Designing a nanobody against a glutamine amidotransferase

The target is a glutamine amidotransferase from Actinomycetes, or possibly one domain of it. Every structure here is a prediction, and each effect on binding is judged from those models, not measured.

Target sequence: MNGNGRNVAFLVAKEGIEQVELTDPWQAVQDAGATPKLISPESGSVQAYHHLTPGDTFSVDQTAAEADPAQFAALVLPGGVPNGDLLRWQEPARDFVRGFLDTGRPVAVICHGGWILVDVDAVRGRRITSWPSMATDFRNAGADWADEELIVDDTGPFTLISSRKPDDLPRFCEELVRRLDKI

Starting nanobody: QVQLVESGGGLVQAGGSLRLSCAASGNIRSLSEMGWYRQTPGSQRELVATIERAVMGKAGNTNYVDSVKGRFTISGDNAKNTVYLQMSSLKPEDTAVYYCNLLQYYYDFEPKYDYWGQGTQVTVSS

Predicted complex (target, then binder):
């Protein structure tokens, strides 16, 4: 049942991804027997970072416009300030997110990764955390923001998993994998 | 906590080969590096070889001390959290206790975490 039939979308911009917030959940998904796929508005490669220092580049599996959101068991939105900022501005990225939300399947966001959820009006009435600097953004978007290592909100039309920063990755990855096992 | 278990040491004649294995267990971070060090009595541990963890299809970079280049090869198997050291053309001066090491970064502003195995003896007779 697990693994081969479960793709997990990792949606990122062309650059500015906090590398461990991509690579740790990616590894956790693979270890759980599922197949992570890197989705971005543009084809080619994306540039990850360790804070402000360039890290590795990674190949895009599908563009956001060509990817079918219904083919994914979960959506993961890694952080990084430039990644979150660029991604939320991209119409193909917002369209992919809207399409995925319609499936009712789990969404996991960390650090600045949840910024795009503001743009698609997906956090109103939801419990969420993030990098703390985004608290006002989320509250203004109608969310109940709190400073917590992990928030799992099951009260809306999809499960929303959120964490703040790289320190939170062990708990974040554990919950992501737990939800994949339920699909 | 991470634990490292080495295997594959032993006695071998000069010119021979051995393959060392190091299996890591526990929470291994994607930003990490494994490697081998060796030590003779009365000396400090010497770097032998390192390999960065492969992530998302990118092979990890390797590094070797000059005295083993062309004779030793380090490789990794992420699925088993295991690294290997293939040792060829062994010389008596390769005789040492070989220690597995895992270095993993928590984050740029966090201390590095440094784990060691208990060591495995390699003895090369002439």
């Amino acid at each position: 049942m697990n693994g081969n039939g479960r793709n997990v979308a990792f949606l990122v911009a062309k650059e500015g991804i906090e590398q461990v917030e991509l690579t740790d959940p990616w590894q956790a998904v693979q270890d759980a027997g599922a197949t992570p796929k890197l989705i971005s508005p543009e084809s080619g490669s994306v540039q990850a970072y360790h804070h402000l220092t360039p890290g590795d580049t990674f190949s895009v599996d599908q563009t956001a416009a060509e990817a079918d959101p219904a083919q994914f068991a979960a959506l993961v939105l890694p952080g990084g300030v430039p990644n979150g900022d660029l991604l939320r501005w991209q119409e193909p990225a917002r369209d992919f997110v809207r399409g995925f939300l319609d499936t009712g399947r789990p969404v996991a966001v960390i650090c600045h990764g949840g910024w795009i959820l503001v743009d698609v009006d997906a956090v109103r009435g939801r419990r969420i955390t993030s990098w703390p600097s985004m608290a006002t953004d989320f509250r203004n978007a109608g969310a109940d923001w709190a400073d917590e290592e992990l928030i799992v909100d099951d009260t809306g039309p999809f499960t929303l998993i959120s964490s703040r920063k790289p320190d939170d990755l062990p708990r974040f990855c554990e919950e992501l994998v737990r939800r994949l096992d339920k699909i | 906590q991470v634990q490292l278990v080495e295997s594959g040491g032993g006695l071998v004649q000069a010119g021979g080969s051995l393959r060392l294995s190091c299996a890591a267990s526990g929470n291994i971070r994607s930003l990490s590096e494994m490697g081998w060090y060796r030590q003779t009595p009365g000396s400090q541990r010497e770097l032998v070889a390192t390999i960065e963890r492969a992530v998302m299809g990118k092979a990890g970079n390797t590094n070797y001390v000059d005295s083993v280049k062309g004779r030793f090869t380090i490789s990794g198997d992420n699925a088993k959290n295991t690294v290997y050291l293939q040792m060829s053309s062994l010389k008596p001066e390769d005789t040492a206790v070989y220690y597995c090491n895992l270095l993993q970064y928590y984050y740029d502003f966090e201390p590095k975490y440094d784990y060691w195995g208990q060591g495995t003896q390699v003895t090369v007779s002439s």

Residues are numbered sequentially along each chain, with no antibody numbering scheme. The starting design sits across a target helix. In the binder's CDR1, Arg29 forms a salt bridge with target Asp24, Ser30 hydrogen-bonds to target Thr23 and Asp24, and Leu31 rests on target Val20 and His50. In CDR2, Val55 touches target Thr23, Met56 lies against target Leu22, Thr23, Trp26 and Phe58, and Lys58 meets target Asp56 and Phe58. In CDR3, Tyr107 leans on target Pro166 and Asp167, Asp108 touches target His51, and Glu110 sits near the like charge of target Asp167. Each candidate adds mutations to the best design so far, initially this one.

Problem 1. What do S30R and L31E in CDR1, with V55E in CDR2, do? Solution. They are predicted to impair binding severely. No reliable complex emerges, so explanations must come from the old contacts. Arginine is probably too long for Ser30's place against the target helix, and the glutamates put charge where hydrocarbon met target Val20 and Thr23. The starting design stays.

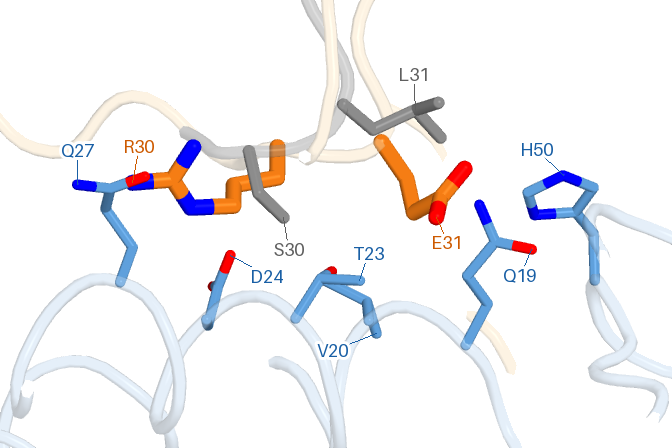
S30R and L31E near target Val20, Thr23, Asp24 and His50, with old side chains gray, new ones orange and target residues blue. These views use one predicted model apiece and draw its polar contacts as dashes; the discussion ignores those that don't recur across predictions.

Problem 2. How does S30T fare alongside D108H in CDR3? Solution. The pair is predicted to be harmless, but brings no gain and is not kept. Threonine retains a hydroxyl and the hydrogen bonds to target Thr23 and Asp24, while also reaching target Gln27. The binder's His108 meets target His50 instead of His51, and its Leu31 loses target Val20. These small shifts may cancel.

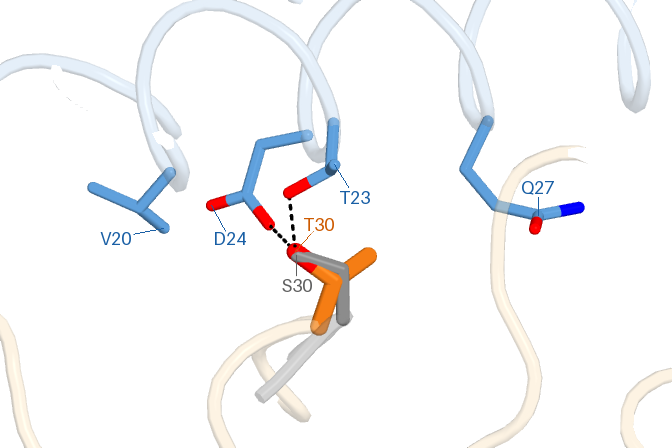
S30T beside target Thr23, Asp24 and Gln27.

Problem 3. What follows from V55F and M56V, both in CDR2? Solution. Predicted affinity falls sharply, and the model cannot place the binder with confidence. A short, branched valine probably cannot match methionine's reach to target Leu22, Trp26 and Phe58, while phenylalanine may crowd target Thr23. Either could be responsible, and both are dropped.

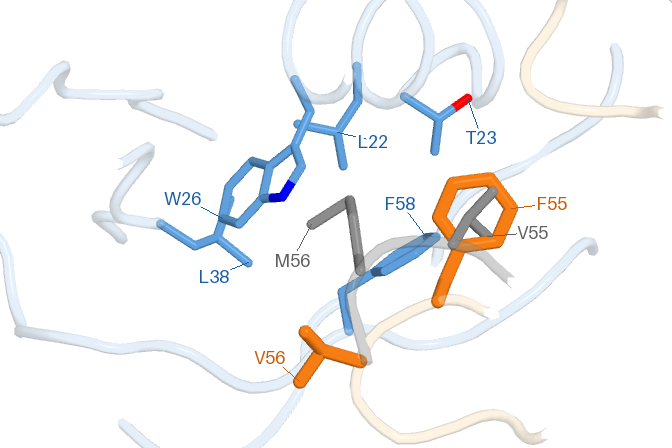
M56V and V55F among target Leu22, Thr23, Trp26 and Phe58.

Problem 4. Suppose M56V is paired with S30H. What happens? Solution. This candidate is predicted to be very harmful and is discarded, having no dependable binding position. Histidine replaces the small hydroxyl that bonded to target Thr23 and Asp24 with a bulky ring. Since valine again shortens the binder's residue 56, the histidine's own effect is unknown.

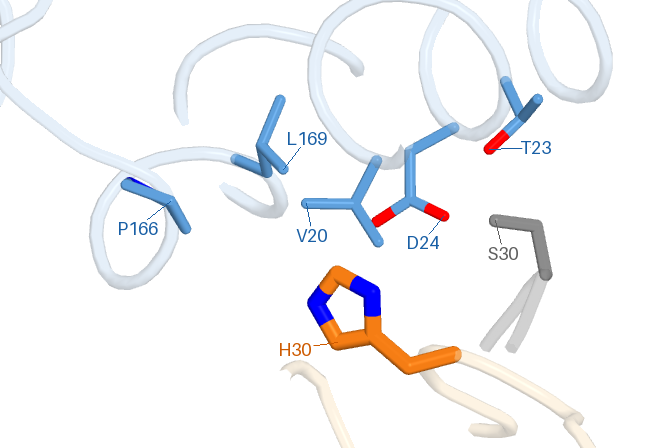
S30H near target Thr23 and Asp24, with the variant laid onto the earlier design's pose.

Problem 5. What is the effect of S30I with D108Q? Solution. Binding is predicted to suffer greatly, leaving the starting design in place. The complex is too uncertain to read. Isoleucine branches like the tolerated threonine but is larger and has no hydroxyl for target Thr23 and Asp24, a plausible cause. The longer glutamine near target His51 may contribute.

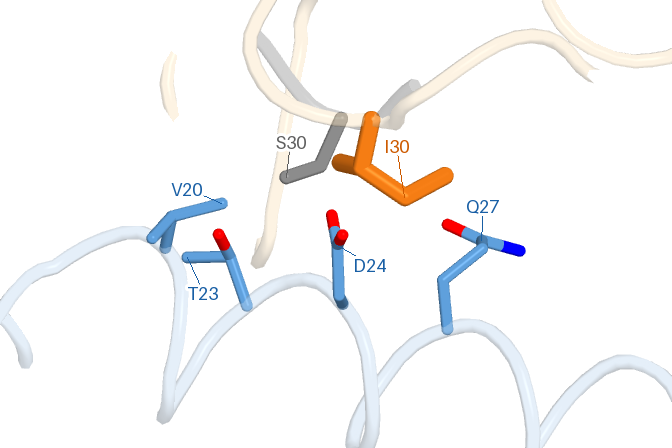
S30I next to target Thr23, Asp24 and Gln27.

Problem 6. How do Y107H and D108N in CDR3 change matters? Solution. Predicted affinity rises greatly, making this the best design so far. The binder's His107 keeps target Pro166 but lets go of Asp167, and its Asn108 only grazes target His50, where aspartate rested on His51. Removing a negative charge near an acidic target surface might help, but these lighter contacts do not explain the gain. Both mutations carry forward.

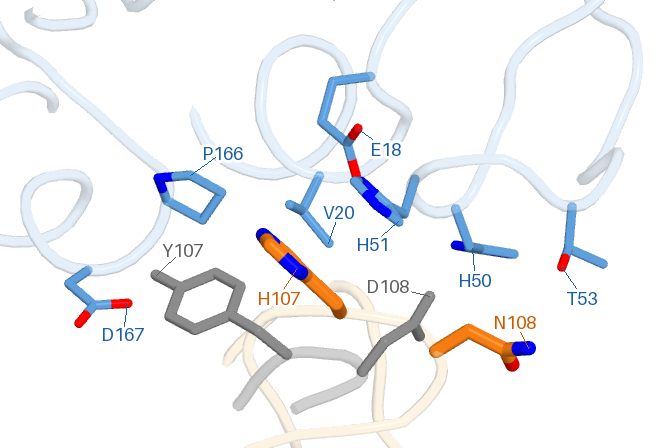
Y107H and D108N near target His50, His51, Pro166 and Asp167.

Problem 7. What comes of R29K in CDR1, with H107T and N108E? Solution. Together they are predicted to impair binding badly, and none is kept. The model finds no convincing arrangement. Lysine keeps the positive charge but may not reproduce arginine's salt-bridge geometry with target Asp24. Threonine removes the ring on target Pro166, and glutamate adds length and charge near target His50.

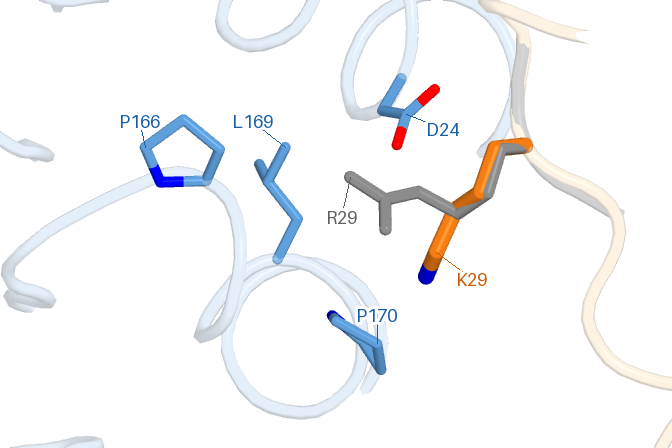
R29K beside target Asp24, Pro166 and Pro170.

Problem 8. And what of R29G with N108R? Solution. Predicted affinity drops steeply, so candidate 6 remains the best design so far. Glycine has no side chain to pair with target Asp24, and an arginine near target His50 evidently does not compensate. With no trustworthy complex, the lost salt bridge is a likely cause but unproven.

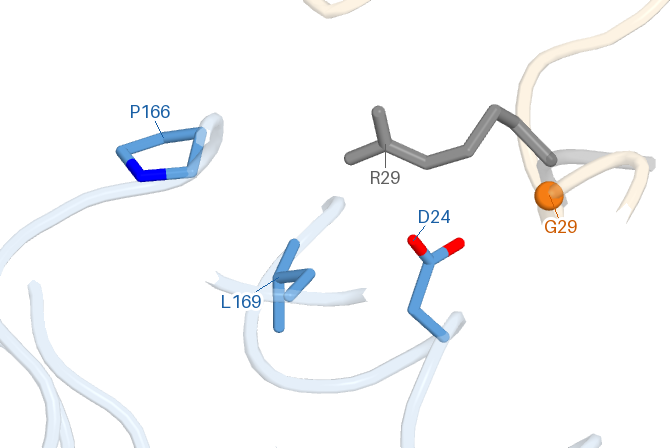
R29G near target Asp24, Pro166 and Leu169.

Problem 9. What do N108D and F109G do in CDR3? Solution. They are predicted to improve binding, and this becomes the best design so far. The restored Asp108 brushes target His50 and His51. The binder's Phe109 had no consistent contact, whereas Gly109 skims target His50, and its His107 now reaches target His51 too. Glycine may let the loop settle closer, although the two mutations cannot be credited separately.

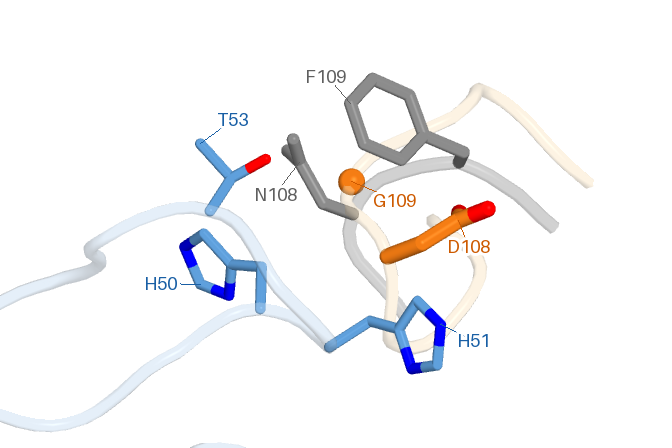
N108D and F109G beside target His50, His51 and Thr53.

Problem 10. How does a candidate with S30N and G109Q compare? Solution. It is predicted to bind far more weakly and is set aside without a credible docked position. Asparagine is polar, but its larger amide may not fit serine's hydrogen bonds to target Thr23 and Asp24, including the Asp24 backbone. Glutamine also adds bulk where glycine skimmed target His50.

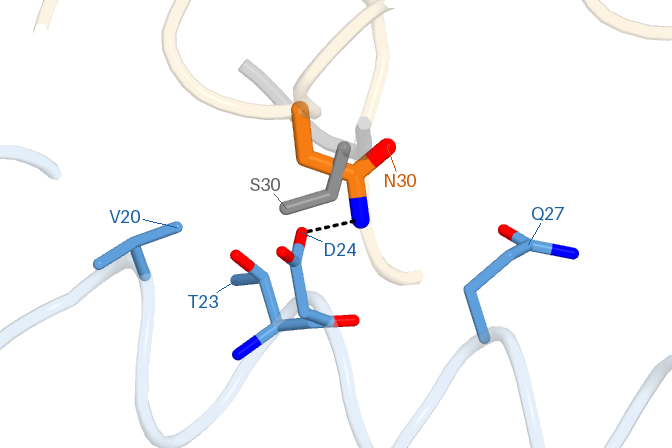
S30N against target Thr23, Asp24 and Gln27.

Problem 11. What results from V55Y with D108N? Solution. The pair is predicted to be highly harmful, and candidate 9 stands. The binder's placement becomes uncertain. Its Val55 lay against target Thr23 and Phe58, where a ring may be too large, as candidate 3 also suggests. Asn108 was acceptable in candidate 6, so tyrosine is the likelier cause, though the neighbouring residue 109 has since changed.

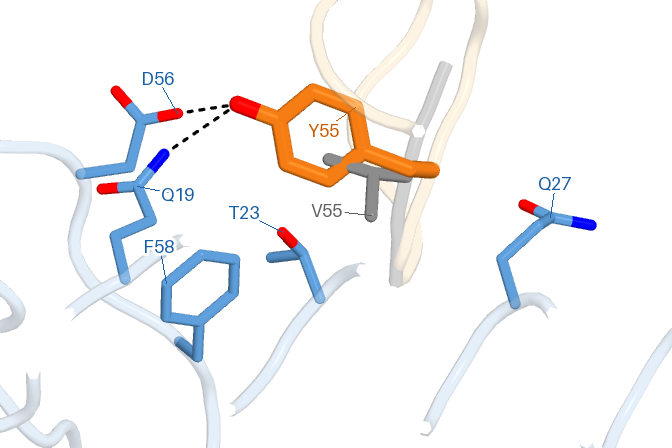
V55Y near target Thr23, Gln27 and Phe58.

Problem 12. What happens with M56I and H107I? Solution. Predicted affinity falls a long way, and neither is retained. No well-defined complex forms. The binder's Met56 spanned target Leu22, Thr23, Trp26, Leu38 and Phe58, and isoleucine, though hydrophobic, is shorter and branched. The other isoleucine removes the flat ring against target His51 and Pro166. Shape plausibly matters at both places.

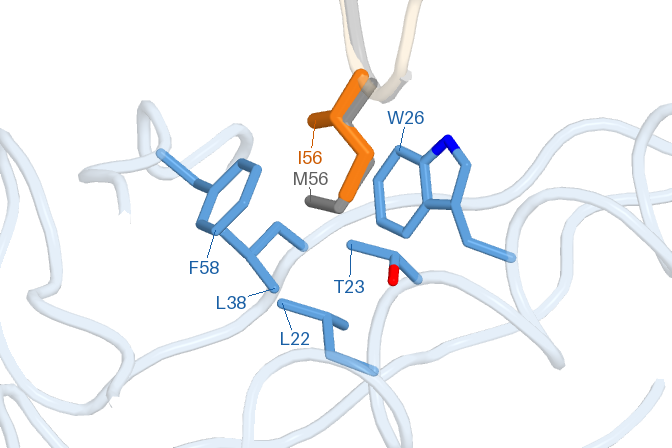
M56I among target Leu22, Trp26, Leu38 and Phe58.

Problem 13. How do E52G in CDR2, with Q104E and H107Y in CDR3, perform? Solution. They are predicted to be helpful, giving a new best design so far. The restored Tyr107 keeps target His51 and Pro166 and extends to Glu18, as suits a larger ring. The binder's Arg29 gains packing on target Asp24, while its Met56 slips off target Thr23. Binder residues 52 and 104 make no lasting contact before or after, so any contribution is probably indirect. All three carry forward.

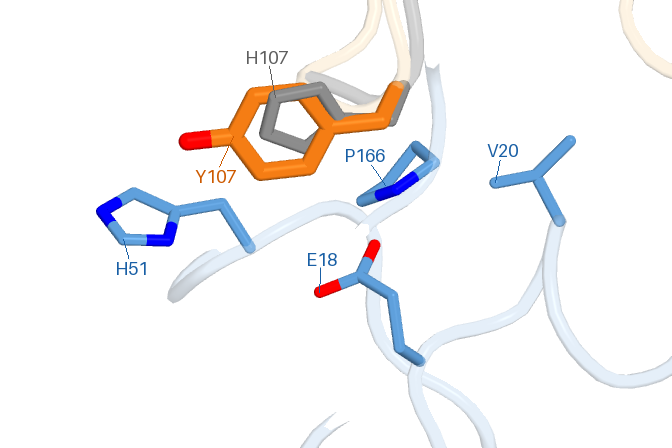
H107Y beside target Glu18, His51 and Pro166.

Problem 14. What is the outcome of R29Y with K58R in CDR2? Solution. A large loss of binding is predicted, with no reliable pose, and both are rejected. The binder's Arg29 paired with target Asp24, lay on Pro170 and hydrogen-bonded to the Pro166 backbone, and uncharged tyrosine cannot replace the salt bridge. K58R keeps its charge and looks milder, but may disturb packing on target Phe58.

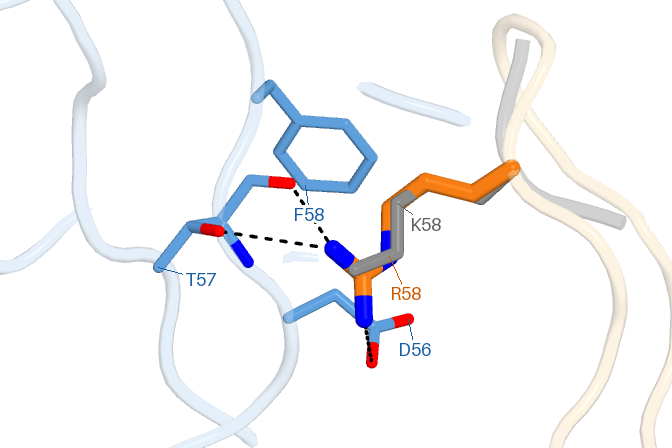
K58R near target Asp56, Thr57 and Phe58.

Problem 15. What do L31R and G109V bring? Solution. They are predicted to impair binding heavily and are dropped. The complex still forms, with the binder's Arg31 on target Val20 and His50, as leucine was. Its Val109 loses the light touch on target His50, while its Met56 regains target Thr23 and its Tyr106 meets target Asp167. These contacts do not explain the fall; charge against nonpolar Val20 or a stiffer CDR3 might.

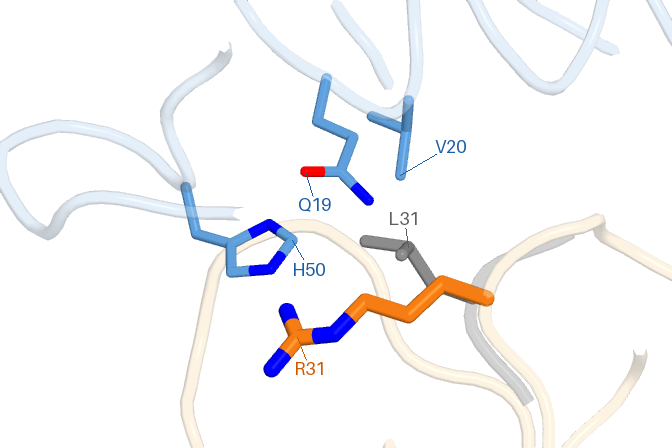
L31R beside target Gln19, Val20 and His50.

Problem 16. Does M56L with G109S alter the prediction? Solution. Predicted affinity falls markedly, so candidate 13 stays. The model no longer settles on a position. Leucine is close to methionine in size, but its fork may fit poorly among target Leu22, Trp26, Leu38 and Phe58, echoing valine and isoleucine. Serine may also restrict a bend that glycine allowed near target His50.

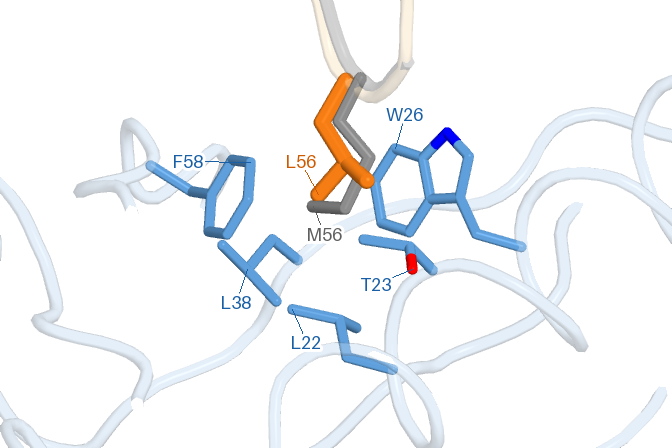
M56L among target Leu22, Trp26, Leu38 and Phe58.

Problem 17. How does the design respond to L31G and K58L? Solution. The mutations are predicted to be strongly harmful and are not adopted. No dependable complex remains. Glycine removes the side chain covering target Val20 and His50, while leucine replaces the long, charged lysine lying on target Phe58. Lost packing is a reasonable explanation at either site.

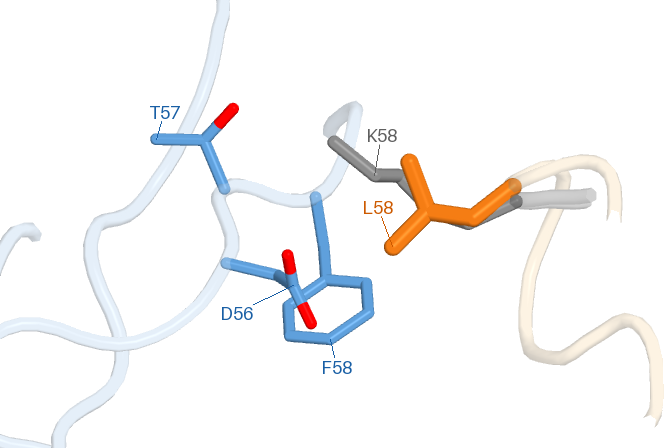
K58L next to target Asp56, Thr57 and Phe58.

Problem 18. What follows from R53W in CDR2, with Y107V and D108P? Solution. Binding is predicted to weaken drastically, the pose becomes doubtful, and all three are discarded. The binder's Arg53 hydrogen-bonded to target Gln27, which tryptophan is unlikely to mimic. Valine probably cannot span target Glu18, His51 and Pro166 as tyrosine did, and proline constrains the loop near target His50.

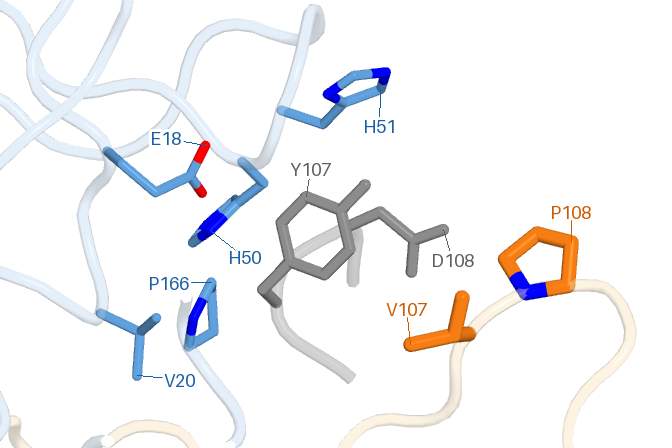
Y107V and D108P near target Glu18, His50, His51 and Pro166, with the variant laid onto the earlier design's pose.

The best design overall is candidate 13, which has a confidently modelled interface and is predicted to bind far better than the start.

Final sequence: QVQLVESGGGLVQAGGSLRLSCAASGNIRSLSEMGWYRQTPGSQRELVATIGRAVMGKAGNTNYVDSVKGRFTISGDNAKNTVYLQMSSLKPEDTAVYYCNLLEYYYDGEPKYDYWGQGTQVTVSS

Because binder positions 107 and 108 return to their original residues, the net mutations are only E52G, Q104E and F109G. None makes a firm target contact, which suggests they act through loop shape or overall charge.

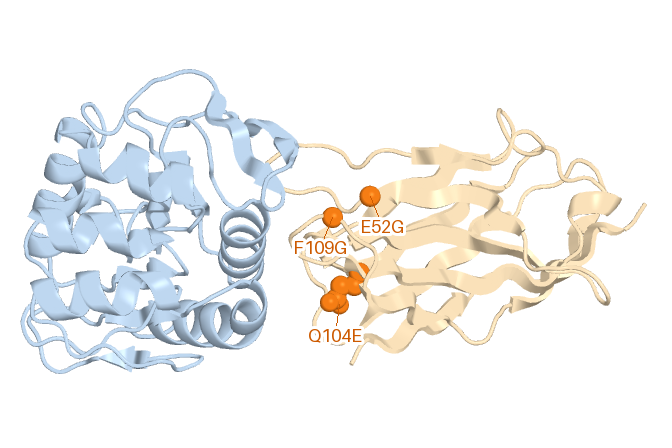
The whole final complex, with the target pale blue, the binder pale orange and side chains that differ from the start as orange spheres.

What does this target want from a binder? The predictions favor a polar anchor on its helix: arginine at binder position 29 for target Asp24, and a small hydroxyl, serine or threonine, at 30 for target Thr23 and Asp24. The binder's Arg53 and the backbone of its Ile28 add hydrogen bonds to target Gln27, and its Asn27 rests on target Pro170. Around that anchor they favor leucine at 31 on target Val20 and His50, compact valine at 55 on target Thr23, unbranched methionine at 56 against target Leu22, Trp26, Leu38 and Phe58, and lysine at 58 along target Phe58. In CDR3 they favor a ring, tyrosine or histidine, at 107 on target Pro166 and His51, followed by aspartate or asparagine at 108 and glycine at 109.

The predictions argue against replacing the binder's Arg29, going beyond threonine in size at 30, placing charge at 31 or 55, and introducing rings at 55 or branched side chains at 56 and 107. Every candidate changes several residues at once, so these preferences are inferences, firmest at positions 29, 30 and 56, where different substitutions point the same way.